Sequence variants of a minibinder against an actinomycete MerR-type protein

The target, an HTH merR-type domain-containing protein from Actinomycetes: MSTPIDDDTPVYVISVAAQLSGLHPQTLRAYDRMGLVSPVRVGTRNRRYSMRDMMTLREIQRLSRDEGVNLAGIRHILDLRRETEALRQEVRRLRDLADQLSNELEAARSVAALLARRVRGNAAAGGVRDASAHEDGRPRPR

The starting design, an 83-residue minibinder: SNEAEAEEIFARFAEKYSEGDPDAALTLFFRQSRRWARRVSAEEFLRFADKVERGIAGLPEDERLSPLGILRRLLGEIRERDA

In silico complex, binder last:
Amino acid sequence: MSTPIDDDTPVYVISVAAQLSGLHPQTLRAYDRMGLVSPVRVGTRNRRYSMRDMMTLREIQRLSRDEGVNLAGIRHILDLRRETEALRQEVRRLRDLADQLSNELEAARSVAALLARRVRGNAAAGGVRDASAHEDGRPRPR
Amino acid sequence: SNEAEAEEIFARFAEKYSEGDPDAALTLFFRQSRRWARRVSAEEFLRFADKVERGIAGLPEDERLSPLGILRRLLGEIRERDA
């Protein structure tokens, strides 16, 4: 059975992350201490870098090399990007929830309407049912 | 041969892993697999990846993530080479 691997799955030990990024392991440790790139720890001291961590390392190099931003500035940029993405995800979550609730409400209204028609139809056809049965079955919410 | 070399790479990984140093095992596995991957076709690499996946199936799920993630990365490098 295949194990799912996504961009956030902790995969790479520090020596592999160093080889893939072209950075020295001591630089990676410094970035971790600064909170610039903080990989997951497995066991007591075993750093595991994800694909997303590797993408962040590449972006740090781009900002430093191509745009001349110092590390303090890079940290601020990355922090703001994380906050923006977190806010975007929360907006998306709330929109999805609102859509789900709207669909559930519409489904409940449809069931209530069907039940109301059945009560009226039964009363008309049989003439034996208490017409007030619909009152006690009125669905919430409106 | 390419198949014999691939078998040796996994055998060394398994041996080092059983010695209780998974970080060293994974470091060696990555280095040897990447060098080998650069010399072989995507089809040859996929056969190797299948053998590794079967060979580690007995490990706990969380211990399979690193070797599988390494294979996924190297396959991506092969696909970029061939694109």

The site combined the target's N-terminal loop, including Ile5, Val11, Tyr12 and Val13, with the helix carrying Ser15, Val16, Gln19 and Leu20. Target Arg48 contributed from a separate loop. The binder met this surface mainly through helices 2 and 4, while helix 3 reached the start of the target chain.

Nothing here was measured, and all structures and binding effects are computational predictions. Each variant was built on the best design so far, called the reference, and compared with it. All mutations were in the binder.

With p.Phe30Arg in helix 2, predicted affinity fell sharply, and the starting design remained the reference. Binder Phe30 had rested against target Val16, Gln19 and Leu20, whereas the arginine variant could not be placed reliably on the target. That patch is largely nonpolar, so trading a flat hydrophobic ring for a flexible, charged side chain probably cost packing and put a charge where it was poorly solvated.

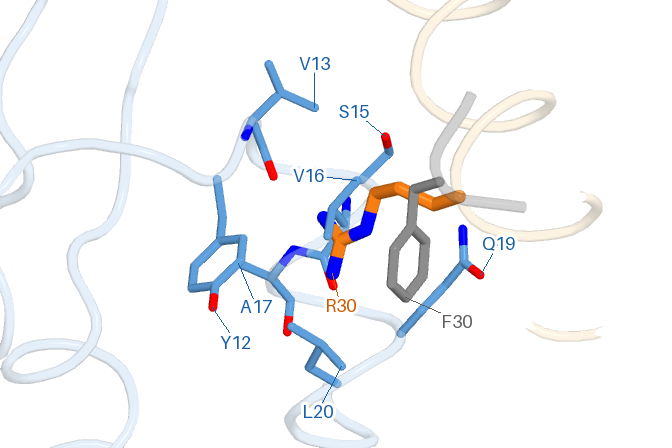
The p.Phe30Arg mutation, with the old side chain in gray, the new one in orange, and target Tyr12, Val13, Ser15, Val16, Ala17, Gln19 and Leu20 in blue. Throughout, dashed lines are the polar contacts of just the one model drawn; the discussion ignores those that don't recur across predictions.

The loop mutation p.Ser41Thr made the design much less likely to bind, by the model, and was dropped. Binder Ser41 had no consistent contact with the target, yet the variant had no dependable bound arrangement. The contacts do not explain this. Threonine's branched side chain may have disturbed the loop's shape, but that is a guess.

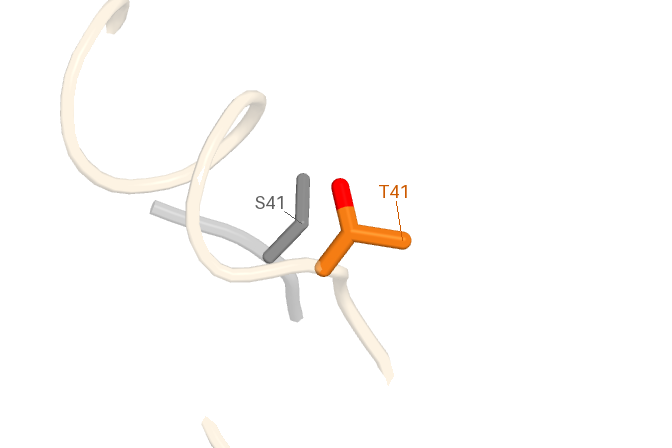
The p.Ser41Thr mutation, with no target residue near enough to be drawn.

Computed binding went down steeply with p.Thr27His in helix 2, leaving the reference unchanged. Binder Thr27 had formed a hydrogen bond with target Ser15, and no convincing complex emerged with histidine. Histidine can also form hydrogen bonds, but its ring is bulkier and holds its polar atoms farther from the backbone, which probably suited this close approach poorly.

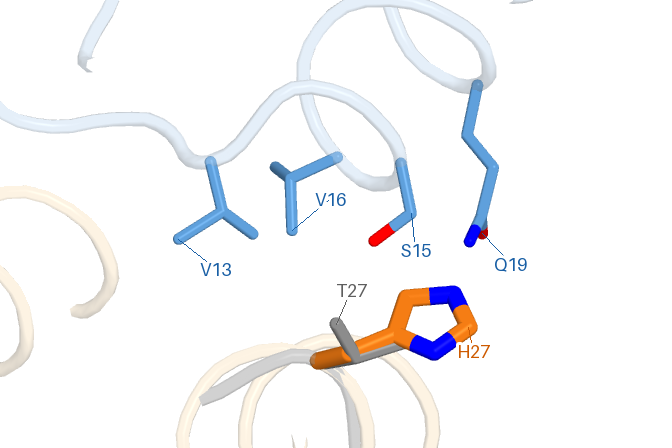
The p.Thr27His mutation beside target Val13, Ser15, Val16 and Gln19.

For p.Asp23Thr, also in helix 2, the modelled interaction got far weaker, and the mutation was not kept. Binder Asp23 had lain against target Val13 and formed a salt bridge with target Arg48. With threonine, the binder's position became uncertain. Threonine is neutral and branches close to the backbone, so both charge pairing and local fit may have suffered.

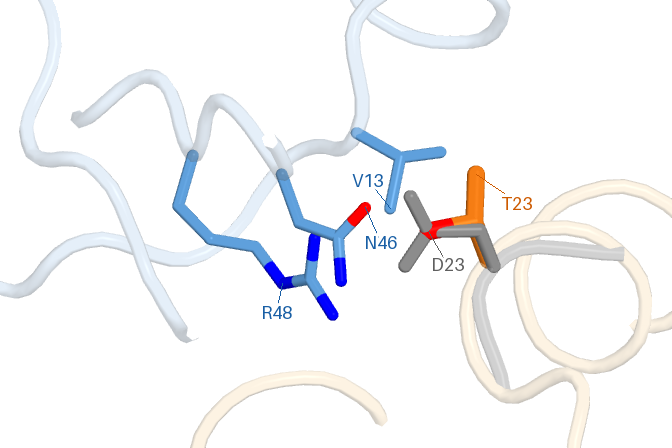
The p.Asp23Thr mutation with target Val13, Asn46 and Arg48.

With p.Gly69Ala in helix 4, predicted affinity rose, and this variant became the reference. Binder Gly69 had only grazed target Ile5, Val11 and Tyr12, while alanine settled against Val11 and Tyr12. The added methyl group plausibly filled a small hydrophobic gap, and alanine also favors a helix more than glycine does. The gain came despite losses elsewhere: binder Leu65 left target Thr9, binder Ser66 lost its hydrogen bond to target Arg48, and binder Arg72 lost its bond to the backbone of target Ile5.

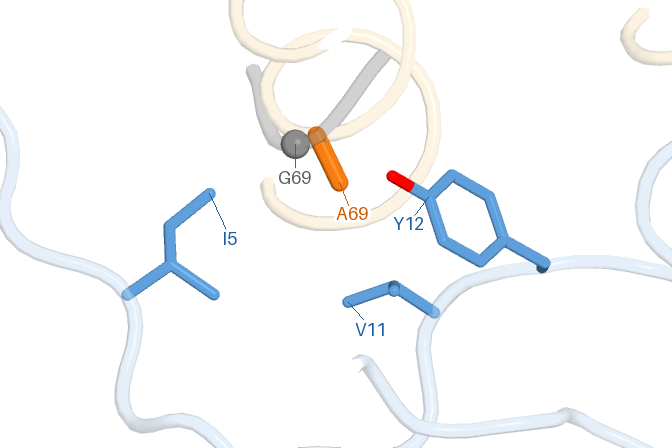
The p.Gly69Ala mutation beside target Ile5, Val11 and Tyr12.

The pair p.Leu26Glu/p.Glu53Asn, in helices 2 and 3 respectively, sent computed binding far down and was discarded. In the reference, binder Leu26 packed against target Val13, and binder Glu53 only brushed target Met1, Ser2 and Thr3. The variant gave no trustworthy complex. A carboxylate facing a valine is a plausible cause, but the effects of the two mutations could not be separated.

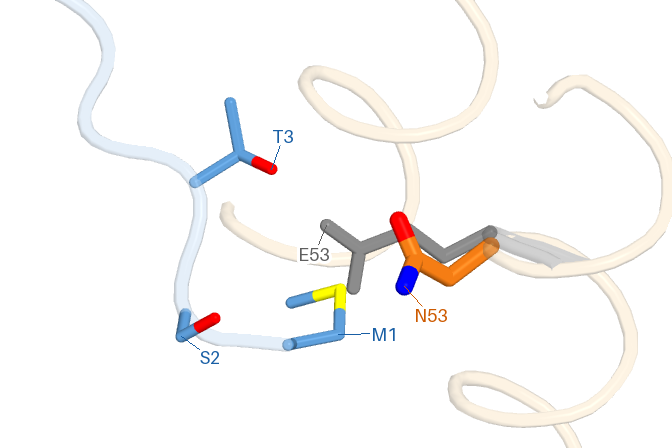
The p.Glu53Asn mutation with target Met1, Ser2 and Thr3.

The pair p.Ala6Gly/p.Arg31Glu, in helices 1 and 2, strengthened the modelled interaction, and both joined Ala69 in the reference. Binder position 6 had no persistent target contact before or after. Binder Arg31 had none either, but Glu31 leaned against target Gln19 and formed a hydrogen bond with it. A carboxylate is a good acceptor for a glutamine amide, which offers a reasonable explanation, although neither mutation was tested alone and the gain belongs to the pair.

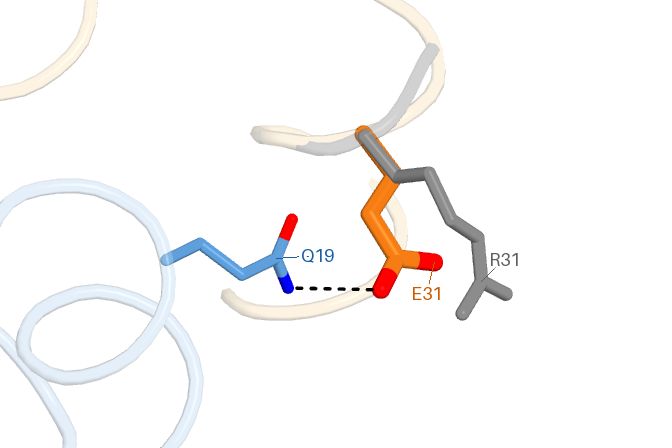
The p.Arg31Glu mutation next to target Gln19.

By the model, p.Phe30Met in helix 2 left the design far less likely to bind, so the reference stood. Where phenylalanine had covered target Val16, Gln19 and Leu20, methionine yielded no reliable placement. Since methionine is nonpolar, the earlier arginine result was probably about more than charge. The patch seemed to need the breadth and rigidity of the ring.

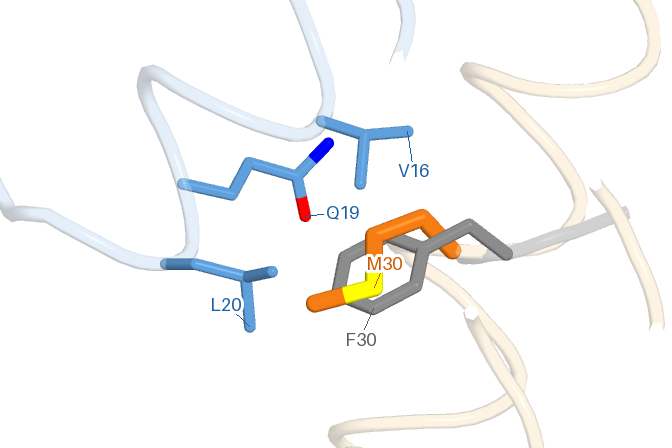
The p.Phe30Met mutation with target Val16, Gln19 and Leu20.

Combining mutations in helices 2 and 4 as p.Leu26Met/p.Ala69Phe made predicted affinity fall heavily, and neither was retained. Binder Leu26 had contacted target Val13, and binder Ala69 had fitted against target Val11 and Tyr12. The variant had no well-defined binding mode. A space suited to a methyl group may well have been too tight for a phenyl ring, though the methionine could also have contributed.

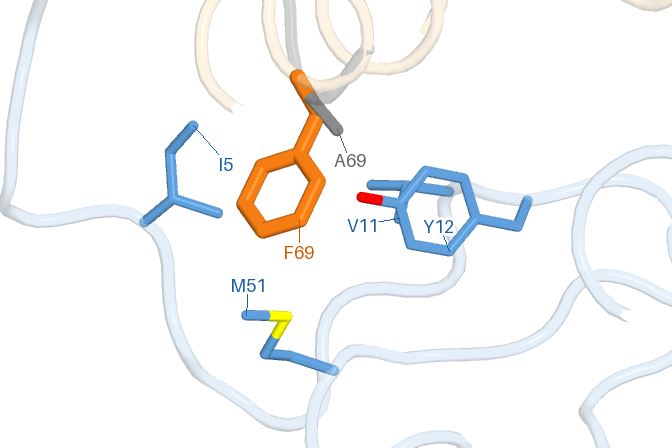
The p.Ala69Phe mutation among target Ile5, Val11, Tyr12 and Met51.

With p.Glu53Ala in helix 3, computed binding went down a long way, and glutamate stayed. In the current reference, binder Glu53 formed a hydrogen bond with target Thr3, and without it the binder could not be docked with confidence. Alanine has neither the reach nor the polar group for that bond, which suggests that the glutamate helped secure the target's N-terminal segment.

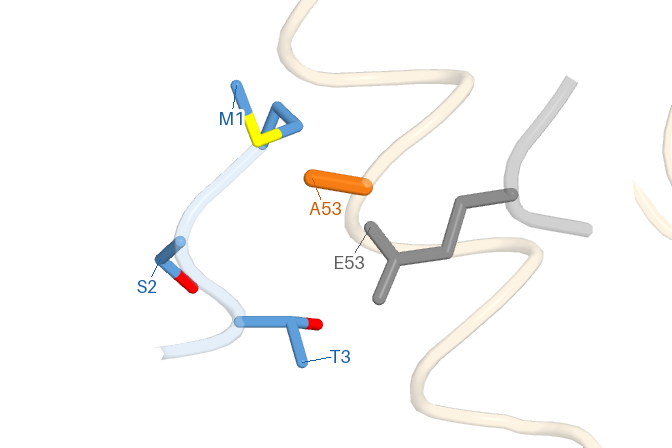
The p.Glu53Ala mutation beside target Met1, Ser2 and Thr3.

The helix 2 mutation p.Asp23Asn weakened the modelled interaction and was not carried forward. Binder Asp23 had touched target Val13 and Asn46 while forming its salt bridge with Arg48. Asparagine kept the Val13 contact and made hydrogen bonds to Asn46 and Arg48, but the salt bridge was gone, and binder Ile70 lost contact with target Tyr12. The penalty was milder than that of threonine in the earlier background. A likely reading is that asparagine preserved the shape, but neutral hydrogen bonds could not fully replace the charge pair.

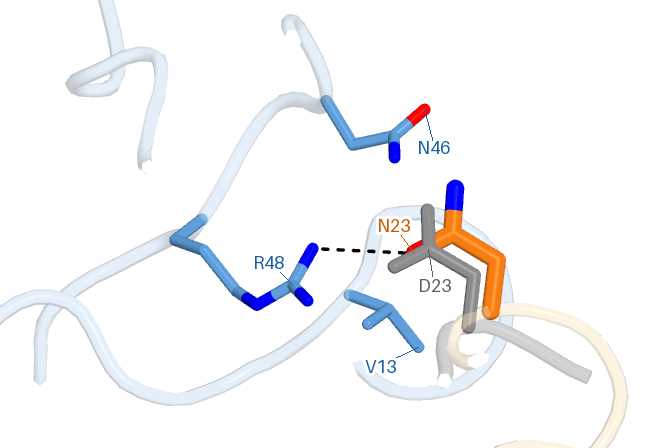
The p.Asp23Asn mutation with target Val13, Asn46 and Arg48.

For p.Ile70Glu/p.Glu77Ala, both in helix 4, predicted affinity fell by a wide margin, and the reference was unchanged. Binder Ile70 had sat against target Tyr12, while binder Glu77 made only glancing contact with target Leu20. No credible complex was obtained for the variant. Replacing a hydrophobic partner of the tyrosine ring with a charge could account for this, but a role for position 77 was not excluded.

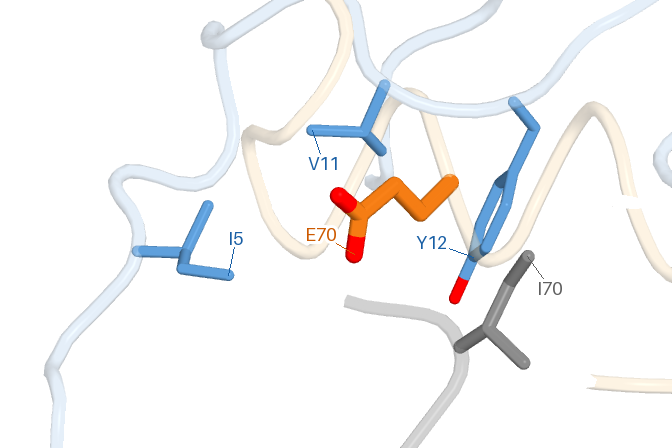
The p.Ile70Glu mutation near target Ile5, Val11 and Tyr12.

Computed binding went up with p.Arg73Ala in helix 4, which was added to the reference. Binder Arg73 had touched target Leu20 but also held its positive charge near target Arg58. Alanine kept the Leu20 contact and presumably relieved the repulsion. Elsewhere, binder Asp23 gained a hydrogen bond to target Asn46, and binder Glu53 gained packing against target Met1 and a hydrogen bond to the backbone of target Ser2.

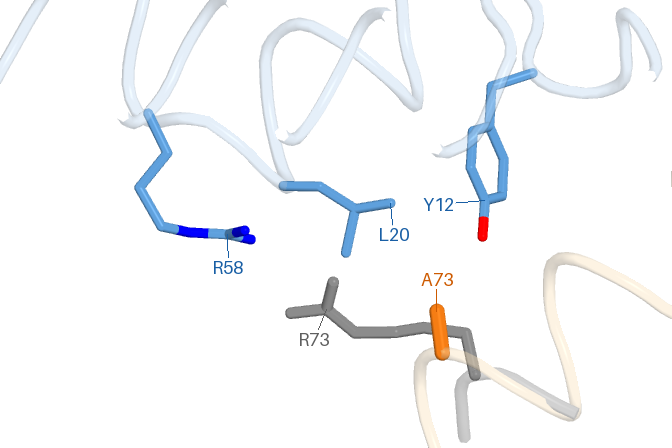
The p.Arg73Ala mutation with target Tyr12, Leu20 and Arg58.

Introducing p.Phe30Gln in helix 2 made the modelled interaction much weaker, so phenylalanine was retained. Its packing against target Val16, Gln19 and Leu20 again gave way to an uncertain placement of the binder. Charged, nonpolar and neutral polar replacements had now all fared badly. All were flexible and lacked a ring, consistent with a need for a broad aromatic surface here.

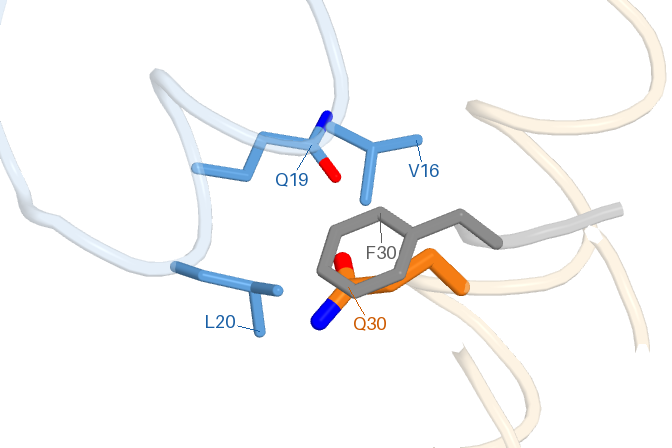
The p.Phe30Gln mutation beside target Val16, Gln19 and Leu20.

With p.Arg72Gln in helix 4, predicted affinity was essentially unchanged, and the reference kept arginine. In this reference, binder Arg72 lay against target Ile5 and once again bonded to its backbone. Glutamine touched target Met1 and Ile5 and formed a hydrogen bond with the backbone of Thr3 instead, while binder Glu53 lost its packing against Met1. One backbone bond apparently substituted for another, so the positive charge did not seem essential.

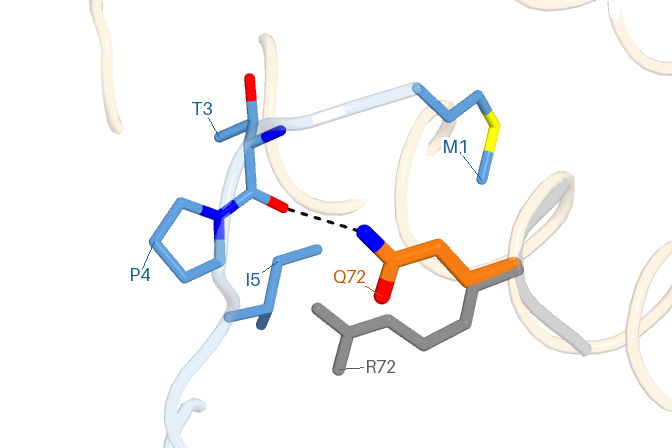
The p.Arg72Gln mutation with target Met1, Thr3, Pro4 and Ile5.

The variant p.Leu26Met/p.Glu53Asp, altered in helices 2 and 3, was much less likely to bind, by the model, and was set aside. Binder Met26 contacted target Val16, where leucine had contacted Val13. Binder Glu53 had touched target Met1 and formed hydrogen bonds with the backbone of Ser2 and Thr3 and the side chain of Thr3, but Asp53 made no lasting target contact. Also lost were the hydrogen bonds from binder Asp23 to target Asn46 and from binder Asp50 to the target Met1 backbone, along with binder Leu68's contact with target Thr3. Aspartate is one methylene shorter than glutamate, and insufficient reach would fit the alanine result, though the change at position 26 may have shared the blame.

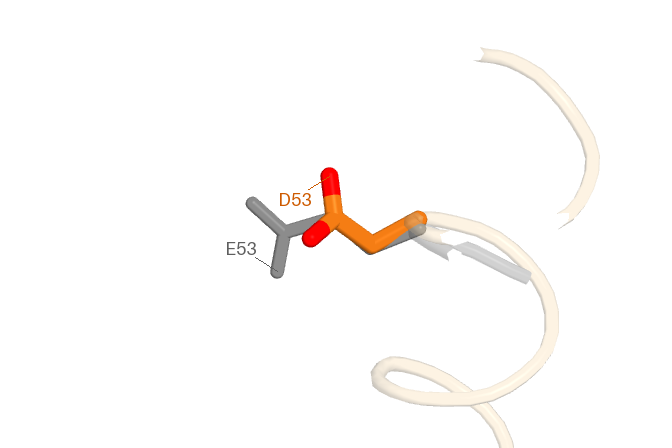
The p.Glu53Asp mutation, with no target residue close enough to be shown.

The best design overall carried p.Ala6Gly/p.Arg31Glu/p.Gly69Ala/p.Arg73Ala. Its predicted affinity was far above that of the starting design, and its interface was modelled with confidence.

Its sequence: SNEAEGEEIFARFAEKYSEGDPDAALTLFFEQSRRWARRVSAEEFLRFADKVERGIAGLPEDERLSPLAILRALLGEIRERDA

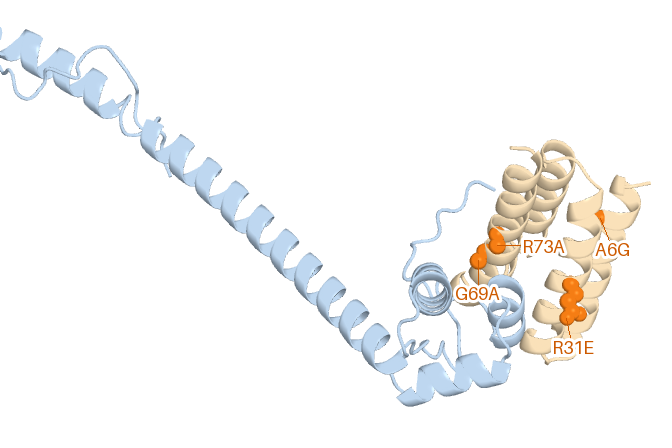
The whole final complex, with the target in pale blue, the binder in pale orange and the side chains that differ from the start as orange spheres.

On binder helix 2, the predictions favored phenylalanine at position 30 over target Val16, Gln19 and Leu20, aspartate at 23 to pair with target Arg48, and a small hydrogen-bonding threonine at 27 facing target Ser15. Leucine at 26 against target Val13 and glutamate at 31 beside target Gln19 also belonged to the preferred design, although the evidence for both came from paired mutations.

On helix 4, they favored alanine at 69 against target Val11 and Tyr12, and a small, uncharged residue at 73 beside target Leu20. Hydrophobic isoleucine at 70, against target Tyr12 and Val16, had less direct support, and position 72 accepted either arginine or glutamine as a partner for the target backbone. On helix 3, they favored a full-length glutamate at 53 to reach the target's first residues.

The predictions argued against replacing the ring at binder position 30 with a flexible chain, removing the charge at 23, adding bulk at 27, shortening 53, or placing a positive charge near target Arg58. More tentatively, they discouraged acidic residues at 26 and 70 and a large ring at 69. They also favored keeping serine at binder loop position 41, even though it had no consistent contact with the target.